# Designing a minibinder for an Rrf2 family regulator

Our target was an Rrf2 family transcriptional regulator from Chloroflexota.

Target sequence: MHVPIKVDYGVRALIDLAMYGEDGRFVRAADTSRRAVIPQPYLAQVFHTMRKSGLVNSTRGPGGGHSLAMPADQIRLSKVVDCLDSSENLMECLDNTSFCVHCPDCAQREVWRSIEDAVFGILDSITIDQLVKETKAKKDLTLFKSEISLSI

Starting minibinder: SEEYGITREELEEIMEELGELADESDDAEEALNIAFDLFEAAMRGDDRKVRRLARKLYRLVEKVERKQRRQQ

Predicted complex (target, then binder):
Amino acid sequence: MHVPIKVDYGVRALIDLAMYGEDGRFVRAADTSRRAVIPQPYLAQVFHTMRKSGLVNSTRGPGGGHSLAMPADQIRLSKVVDCLDSSENLMECLDNTSFCVHCPDCAQREVWRSIEDAVFGILDSITIDQLVKETKAKKDLTLFKSEISLSI
Amino acid sequence: SEEYGITREELEEIMEELGELADESDDAEEALNIAFDLFEAAMRGDDRKVRRLARKLYRLVEKVERKQRRQQ
Repeated sequence: MHVPIKVDYGVRALIDLAMYGEDGRFVRAADTSRRAVIPQPYLAQVFHTMRKSGLVNSTRGPGGGHSLAMPADQIRLSKVVDCLDSSENLMECLDNTSFCVHCPDCAQREVWRSIEDAVFGILDSITIDQLVKETKAKKDLTLFKSEISLSI
Repeated sequence: SEEYGITREELEEIMEELGELADESDDAEEALNIAFDLFEAAMRGDDRKVRRLARKLYRLVEKVERKQRRQQ
């Protein structure tokens, strides 16, 4: 299983907005691009899609940018994946029965659906706020290790 | 190098232009999504998918450009 690049970039962008756009301040796309290592045209597409889905607010012009449209603890990864991932199922038969001429038996289909449900359940349990907290904790540990190294 | 000769820089420029049109043109929004999928396919080294998406992208960009010319 691989994470689509669009989903990866969307999650990075939302974490950046949560960390640097506290109190609803707009964050410049160029700053998010630099910090999250996302090329600007691709970040613009990701913000466009997330704005249409209600995850991000956007303002044009000087002093403009992006902000979270809701608190980070209300943004579930399941919503981000649903917003940004056009490929939703392991089995095409569930979405397009006209092309499913070699569909496996019902038992096998039930297994793959059960796997998809389990994956969704995990994604639905994780919020952007949780990822922000983990990111901050990792940065603090890195700075601590650097200070210890310099003491020699 | 690709059969259609698109560089990463050219793809990014196309995406910027399409992004300006995406709110008012369904074709431009579709083209932008194809451009992103092309970028991902290129990063994964999927040359067959890159060729297919590049052809689809150029056809749709040409369609968008024709509509823009007629509006002028």

Every structure and outcome that follows was computed rather than measured, so take them as plausible but unverified predictions.

## The binder's first and second helices

Let's begin with F36L, whose predicted binding outlook was negative relative to the starting design. In the binder's second helix, an aromatic ring gave way to a smaller, branched side chain. Lost hydrophobic surface may have mattered, but neither design had a reliable placement on the target, so there were no contacts to check. The starting design remained the current lead.

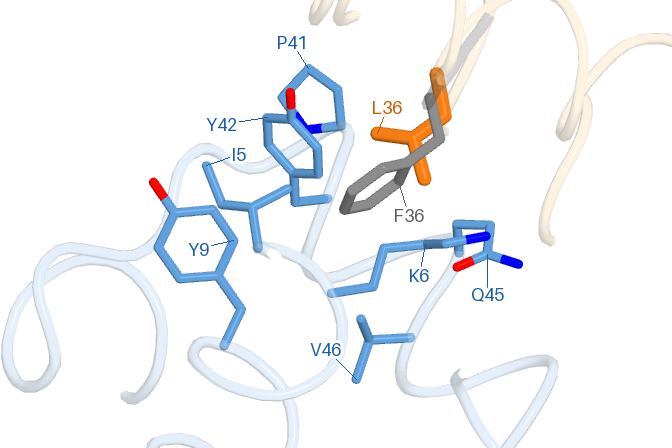
F36L near target Ile5, Tyr9, Tyr42 and Val46, with the old side chain in gray, the new one in orange and target residues in blue. Here and below, any dashes link polar atoms that lie close in one sampled model; the text goes by what most predictions agree on, which may be fewer bonds.

When E12D, M15R and F36V were introduced into the current lead, predicted binding was weakened. In the first helix, an acidic side chain was shortened and a hydrophobic one became positively charged, while position 36 shrank to valine. With no dependable pose, we could not assign the loss to any one change, and the candidate was dropped.

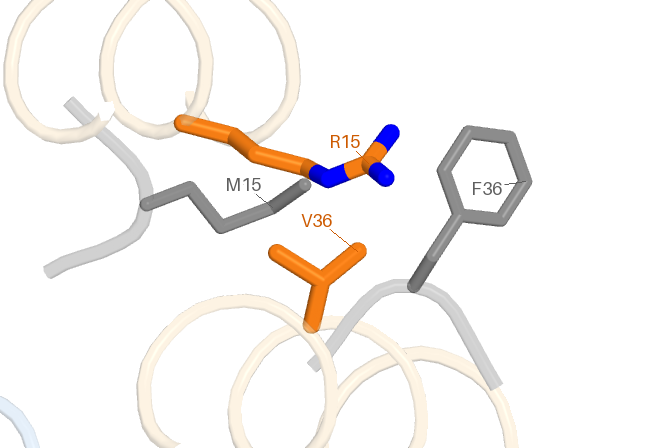
F36V and M15R, with the old binder laid onto the new pose and no target residue near enough to draw.

Modelled binding after E16R and E29D was about the same as the current lead's. The first change reversed a charge on the first helix, and the other shortened an acidic side chain on the second. The binder's position stayed uncertain, and neither change was kept.

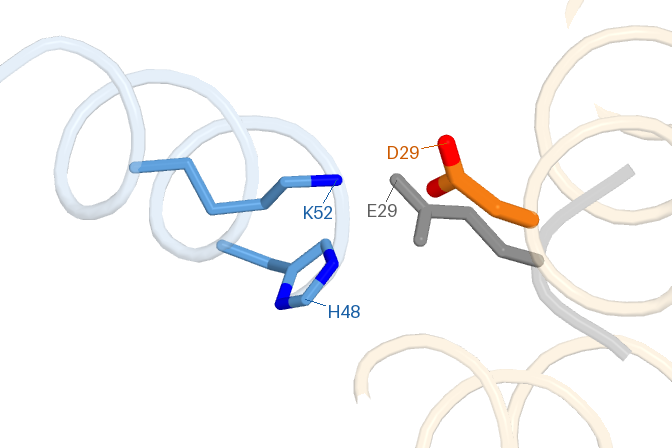
E29D, shown with target His48 and Lys52.

As for E12W, M15I and M43Y, predicted binding went down. This candidate put large aromatic groups on the first and second helices and swapped the flexible Met15 for a branched isoleucine. Such side chains need room to pack, but there was no trustworthy interface in which to judge their fit. The current lead stood.

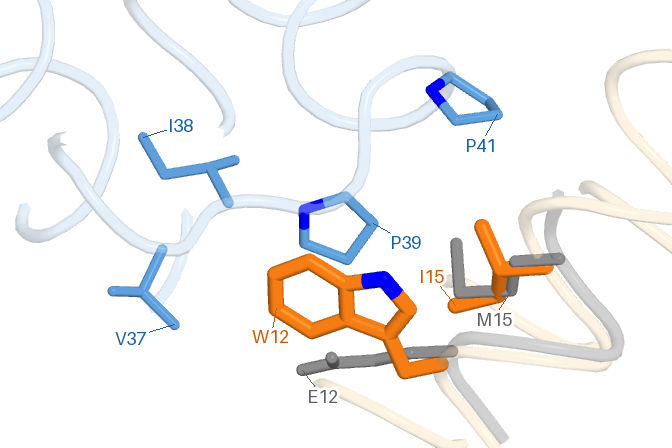
E12W and M15I near target Val37, Ile38, Pro39 and Pro41, with the old binder laid onto the new pose.

Next came L11H, E16T and F36M, which weakened predicted affinity for the target. The first helix lost a hydrophobic leucine and gained a threonine, which tends to suit helices poorly, while position 36 traded its ring for a flexible chain. Any of these could have contributed, since the binding geometry was unresolved. None was retained.

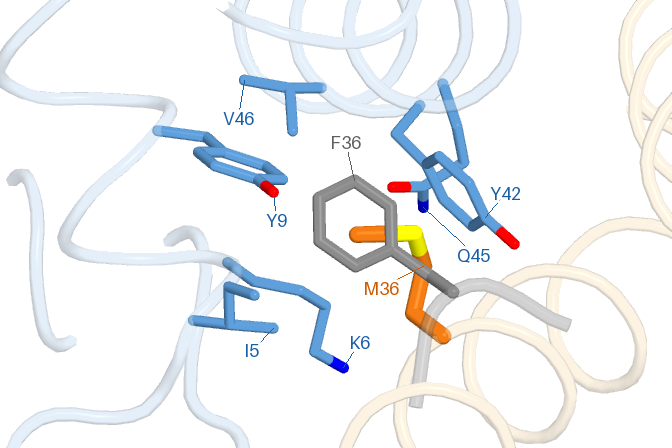
F36M among target Ile5, Lys6, Tyr9, Tyr42, Gln45 and Val46.

Against the current lead, E29D with R44Y was predicted to leave binding about unchanged. Both changes lay on the second helix, one shortening an acid and the other replacing a positive charge with an aromatic ring. The candidate found no well-defined place on the target and was set aside.

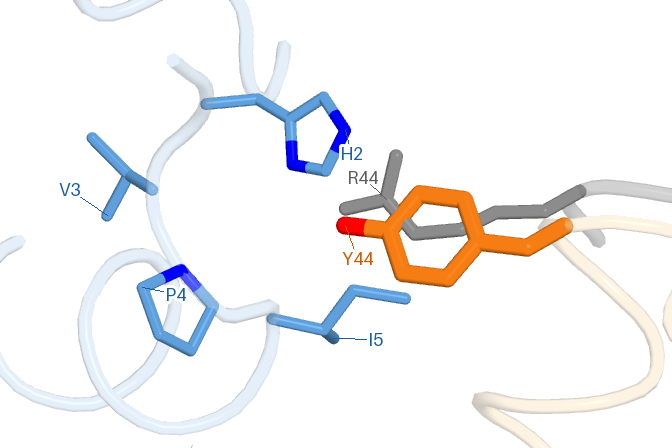
R44Y beside target His2, Val3, Pro4 and Ile5.

For E29I, F36Q and F39Q, the computed binding outlook was negative. The second helix lost an acid, and two of its phenylalanines became polar glutamines. Every candidate that had replaced binder Phe36 had now fared worse, suggesting that the ring was useful, although no reliable contacts showed why. The current lead was unchanged.

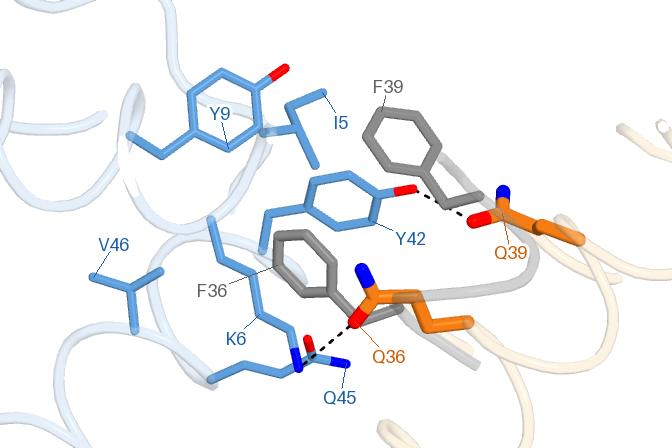
F36Q and F39Q with target Ile5, Lys6, Tyr9, Tyr42, Gln45 and Val46.

When R44Y was introduced alone, predicted binding was left essentially unchanged. A tyrosine at this end of the second helix was not enough to settle the binder into a pose, and it was not adopted.

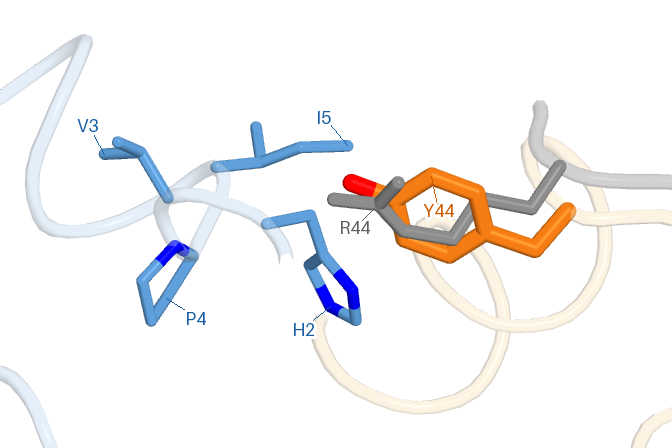
R44Y and the target stretch from His2 to Ile5.

Expected binding after L32F and F39Y was about the same as the current lead's. The second helix gained a ring at position 32 and a hydroxyl at position 39, but the docking was still too uncertain to interpret. We stayed with the starting design.

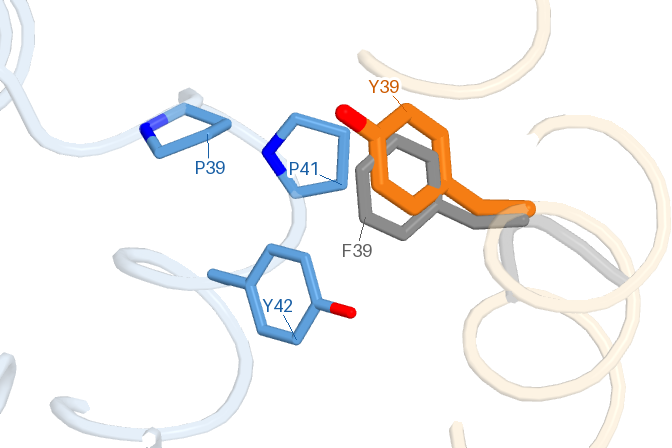
F39Y near target Pro39, Pro41 and Tyr42, with the old binder laid onto the new pose.

## The second helix and the target's N-terminus

With L32A, E40D and M43H, predicted binding went up by a large margin. Where the current lead had no dependable pose, this candidate had an interface we could read. Binder Asp40 hydrogen-bonded to target His2 and rested against target Ile5, which binder His43 also touched. Binder Ala32 only grazed target Gln45.

Perhaps the small alanine let the helix approach more closely, or perhaps aspartate and histidine suited the mixed polar and hydrophobic surface of the target's N-terminus. Because the changes came together, none can take the credit alone. All three went forward in the new current lead.

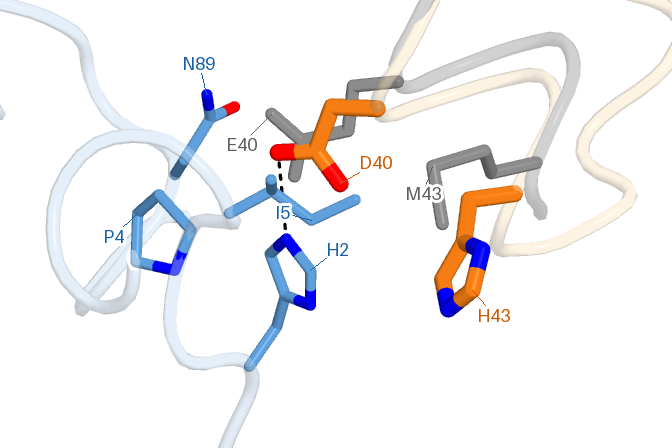
E40D and M43H with target His2, Pro4, Ile5 and Asn89.

## Along the target helix bearing Tyr42 and His48

The combination L11T, E12R and D23R greatly weakened predicted affinity. In the current lead, binder Leu11 brushed target Tyr42 and binder Glu12 lay against it. Further along the first helix, binder Asp23 hydrogen-bonded to target His48 and formed salt bridges with target Arg51 and Arg60.

After the changes, the reliable pose was gone. An arginine facing the target's arginines would plausibly be repelled, although the changes near target Tyr42 could also have hurt. The candidate was discarded.

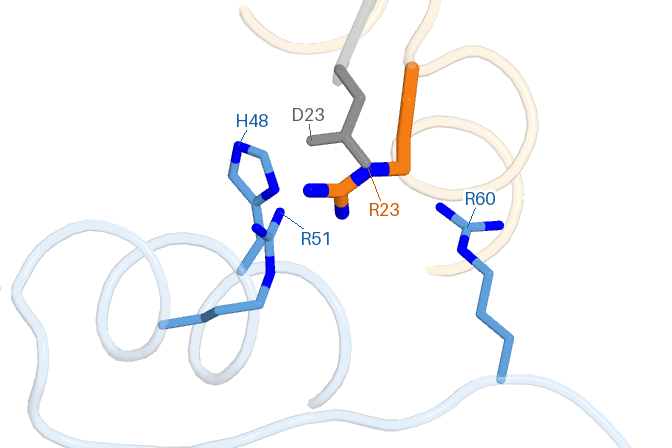
D23R near target His48, Arg51 and Arg60, with the variant laid onto the earlier design's pose.

Against the current lead, E29K, F36I and K49M were predicted to make a far poorer binder. Binder Glu29 had leaned on target His48, hydrogen-bonded to it and paired with the charge of target Lys52. Binder Phe36 had nestled among target Ile5, Lys6, Tyr9, Tyr42, Gln45 and Val46, while Lys49, on the binder's third helix, had only skimmed target Asn89.

This candidate could no longer be placed with confidence. Charge repulsion at position 29 and the loss of a broadly packed ring at position 36 were both reasonable explanations, and we could not separate them. The current lead held.

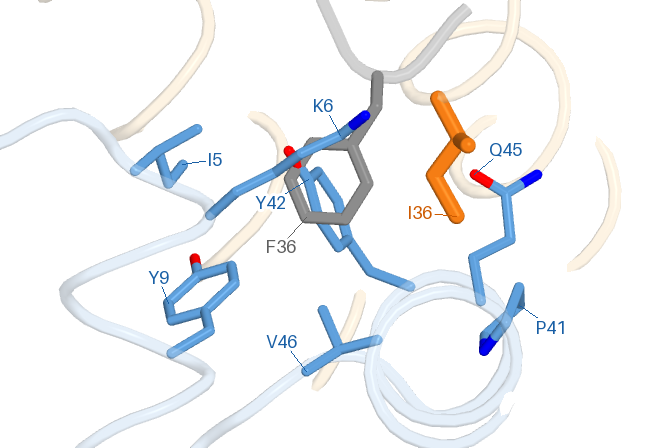
F36I surrounded by target Ile5, Lys6, Tyr9, Pro41, Tyr42, Gln45 and Val46.

Predicted binding after E29D alone was stronger. Like the glutamate, binder Asp29 made a hydrogen bond to target His48 and a salt bridge to target Lys52. It gave up packing against that histidine but added a hydrogen bond to target Gln45. Elsewhere, binder Ala22 settled against target His48, binder Ala32 against target Gln45, and binder Lys49 formed a salt bridge with target Glu92.

The shorter acid may have drawn the surfaces together while preserving the charge. Recall that E29D had appeared in two neutral candidates, so its benefit probably depended on the surrounding sequence. This candidate became the current lead.

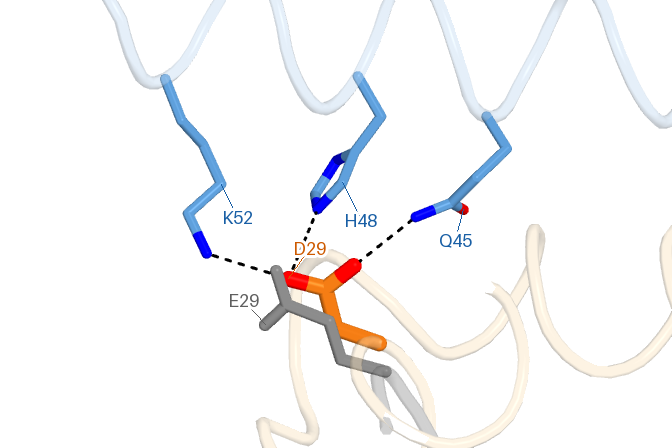
E29D with target Gln45, His48 and Lys52.

## Around target His2, Ile5 and Tyr9

Turning to R44Y with E65R, modelled binding went up. Binder Arg44 had packed against target His2 and hydrogen-bonded to it. Tyr44 kept that packing, extended it to target Ile5 and hydrogen-bonded to the backbone of target Val3 instead. Position 65, on the binder's third helix, made no lasting target contact before or after.

The contacts pointed toward the tyrosine, which offers both a flat surface and a hydroxyl, but an indirect effect of Arg65 could not be excluded. R44Y had also been neutral in the starting design, so any benefit seemed to need an established interface. Both changes joined the current lead.

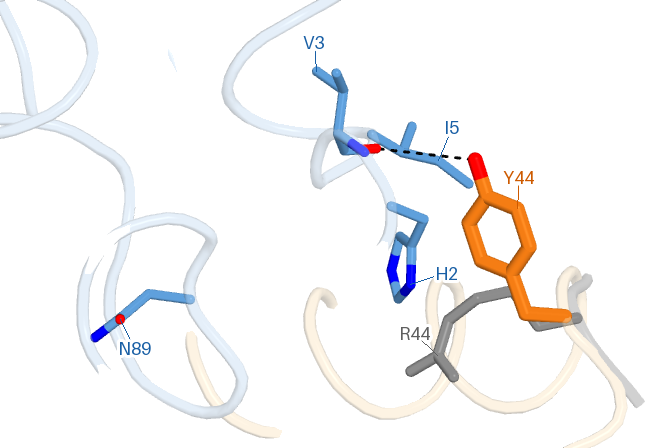
R44Y with target His2, Val3, Ile5 and Asn89.

The pair A22V and Y44R weakened predicted affinity for the target. The restored binder Arg44 regained its hydrogen bond to target His2 but lost the tyrosine's contacts with target Val3 and Ile5. On the first helix, Val22 touched target His48 as alanine had. Binder Asp40 gained packing against target Pro4, yet binder Asp23 and Asp29 lost their hydrogen bonds to target His48, and Asp29 also lost its bond to target Gln45.

The bulkier valine may have disturbed that polar network, and removing the tyrosine may have cost something too. Neither change was kept.

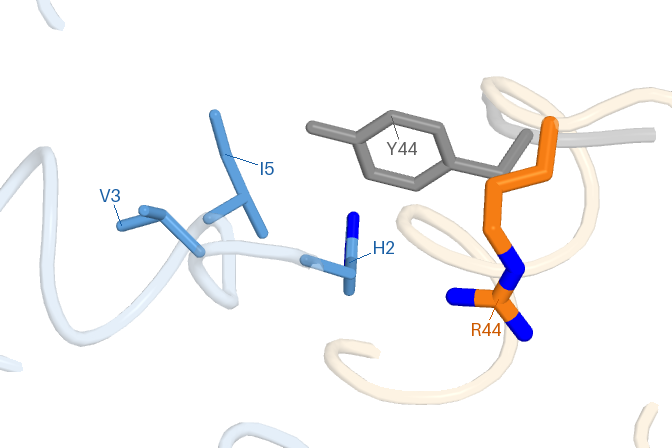
Y44R beside target His2, Val3 and Ile5.

Against the current lead, A35G and F39H were predicted to leave binding about unchanged. Position 35 on the second helix had no persistent target contact as either alanine or glycine. Binder His39 sat against target Ile5, Tyr9 and Tyr42, as phenylalanine had, and added a hydrogen bond to Tyr9.

Binder Leu11 also gained contact with target Tyr42. However, binder Met15 lost its packing against target Pro41, and target Gln45 lost its hydrogen bond with binder Asp29 and its packing with binder Ala32. The gains and losses may simply have cancelled, and the current lead stayed.

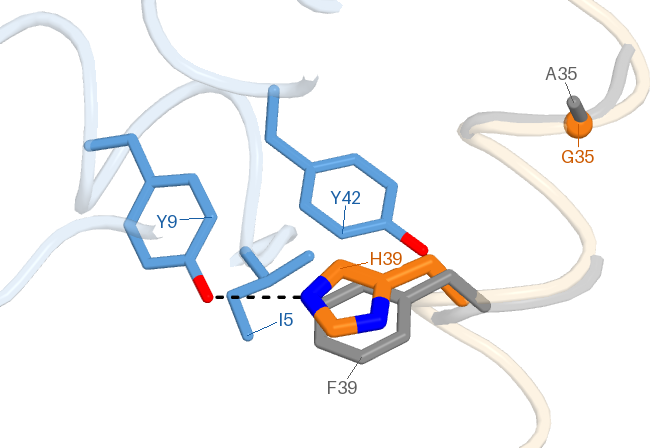
F39H and A35G with target Ile5, Tyr9 and Tyr42.

## The interface as a whole

The best design overall carried E29D, L32A, E40D, M43H, R44Y and E65R. It was predicted to bind far better than the starting design, with a confidently modelled interface.

Final sequence: SEEYGITREELEEIMEELGELADESDDADEAANIAFDLFDAAHYGDDRKVRRLARKLYRLVEKVRRKQRRQQ

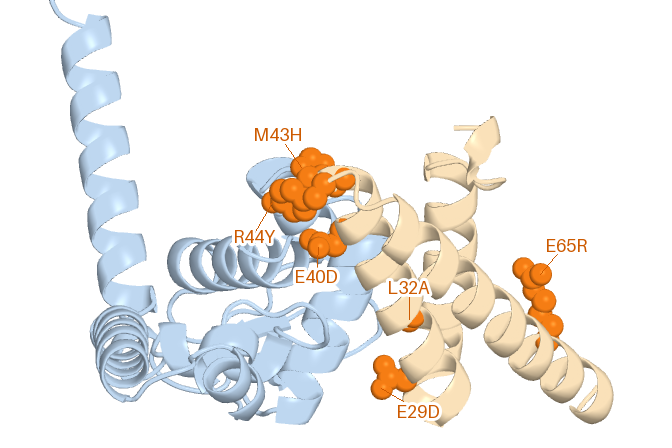
The whole final complex, with the target in pale blue, the binder in pale orange and side chains that differ from the start as orange spheres.

So what does this target want from a binder? At the center, the predictions favored rings on the second helix, with Phe36 and Phe39 against target Ile5, Tyr9 and Tyr42. Every candidate lacking Phe36 fared worse, whereas histidine at position 39 appeared tolerable alongside Gly35. From the first helix, binder Glu12, Met15 and Glu16 covered the patch at target Pro41 and Tyr42.

Toward target His48, Arg51 and Lys52, the predictions favored short acids at binder positions 23 and 29, with Asp29 the only gain traced to a single change. Small alanines at binder positions 22 and 32 went with close packing, and binder Asn33 hydrogen-bonded to target Lys6 and Gln45. At the target's N-terminus, the favored binder side chains combined polarity with packing: Asp40, His43 and Tyr44.

The predictions argued against removing the ring at binder position 36. With less certainty, because these changes came in groups, they also argued against positive charges at positions 23 and 29 and added bulk at position 22.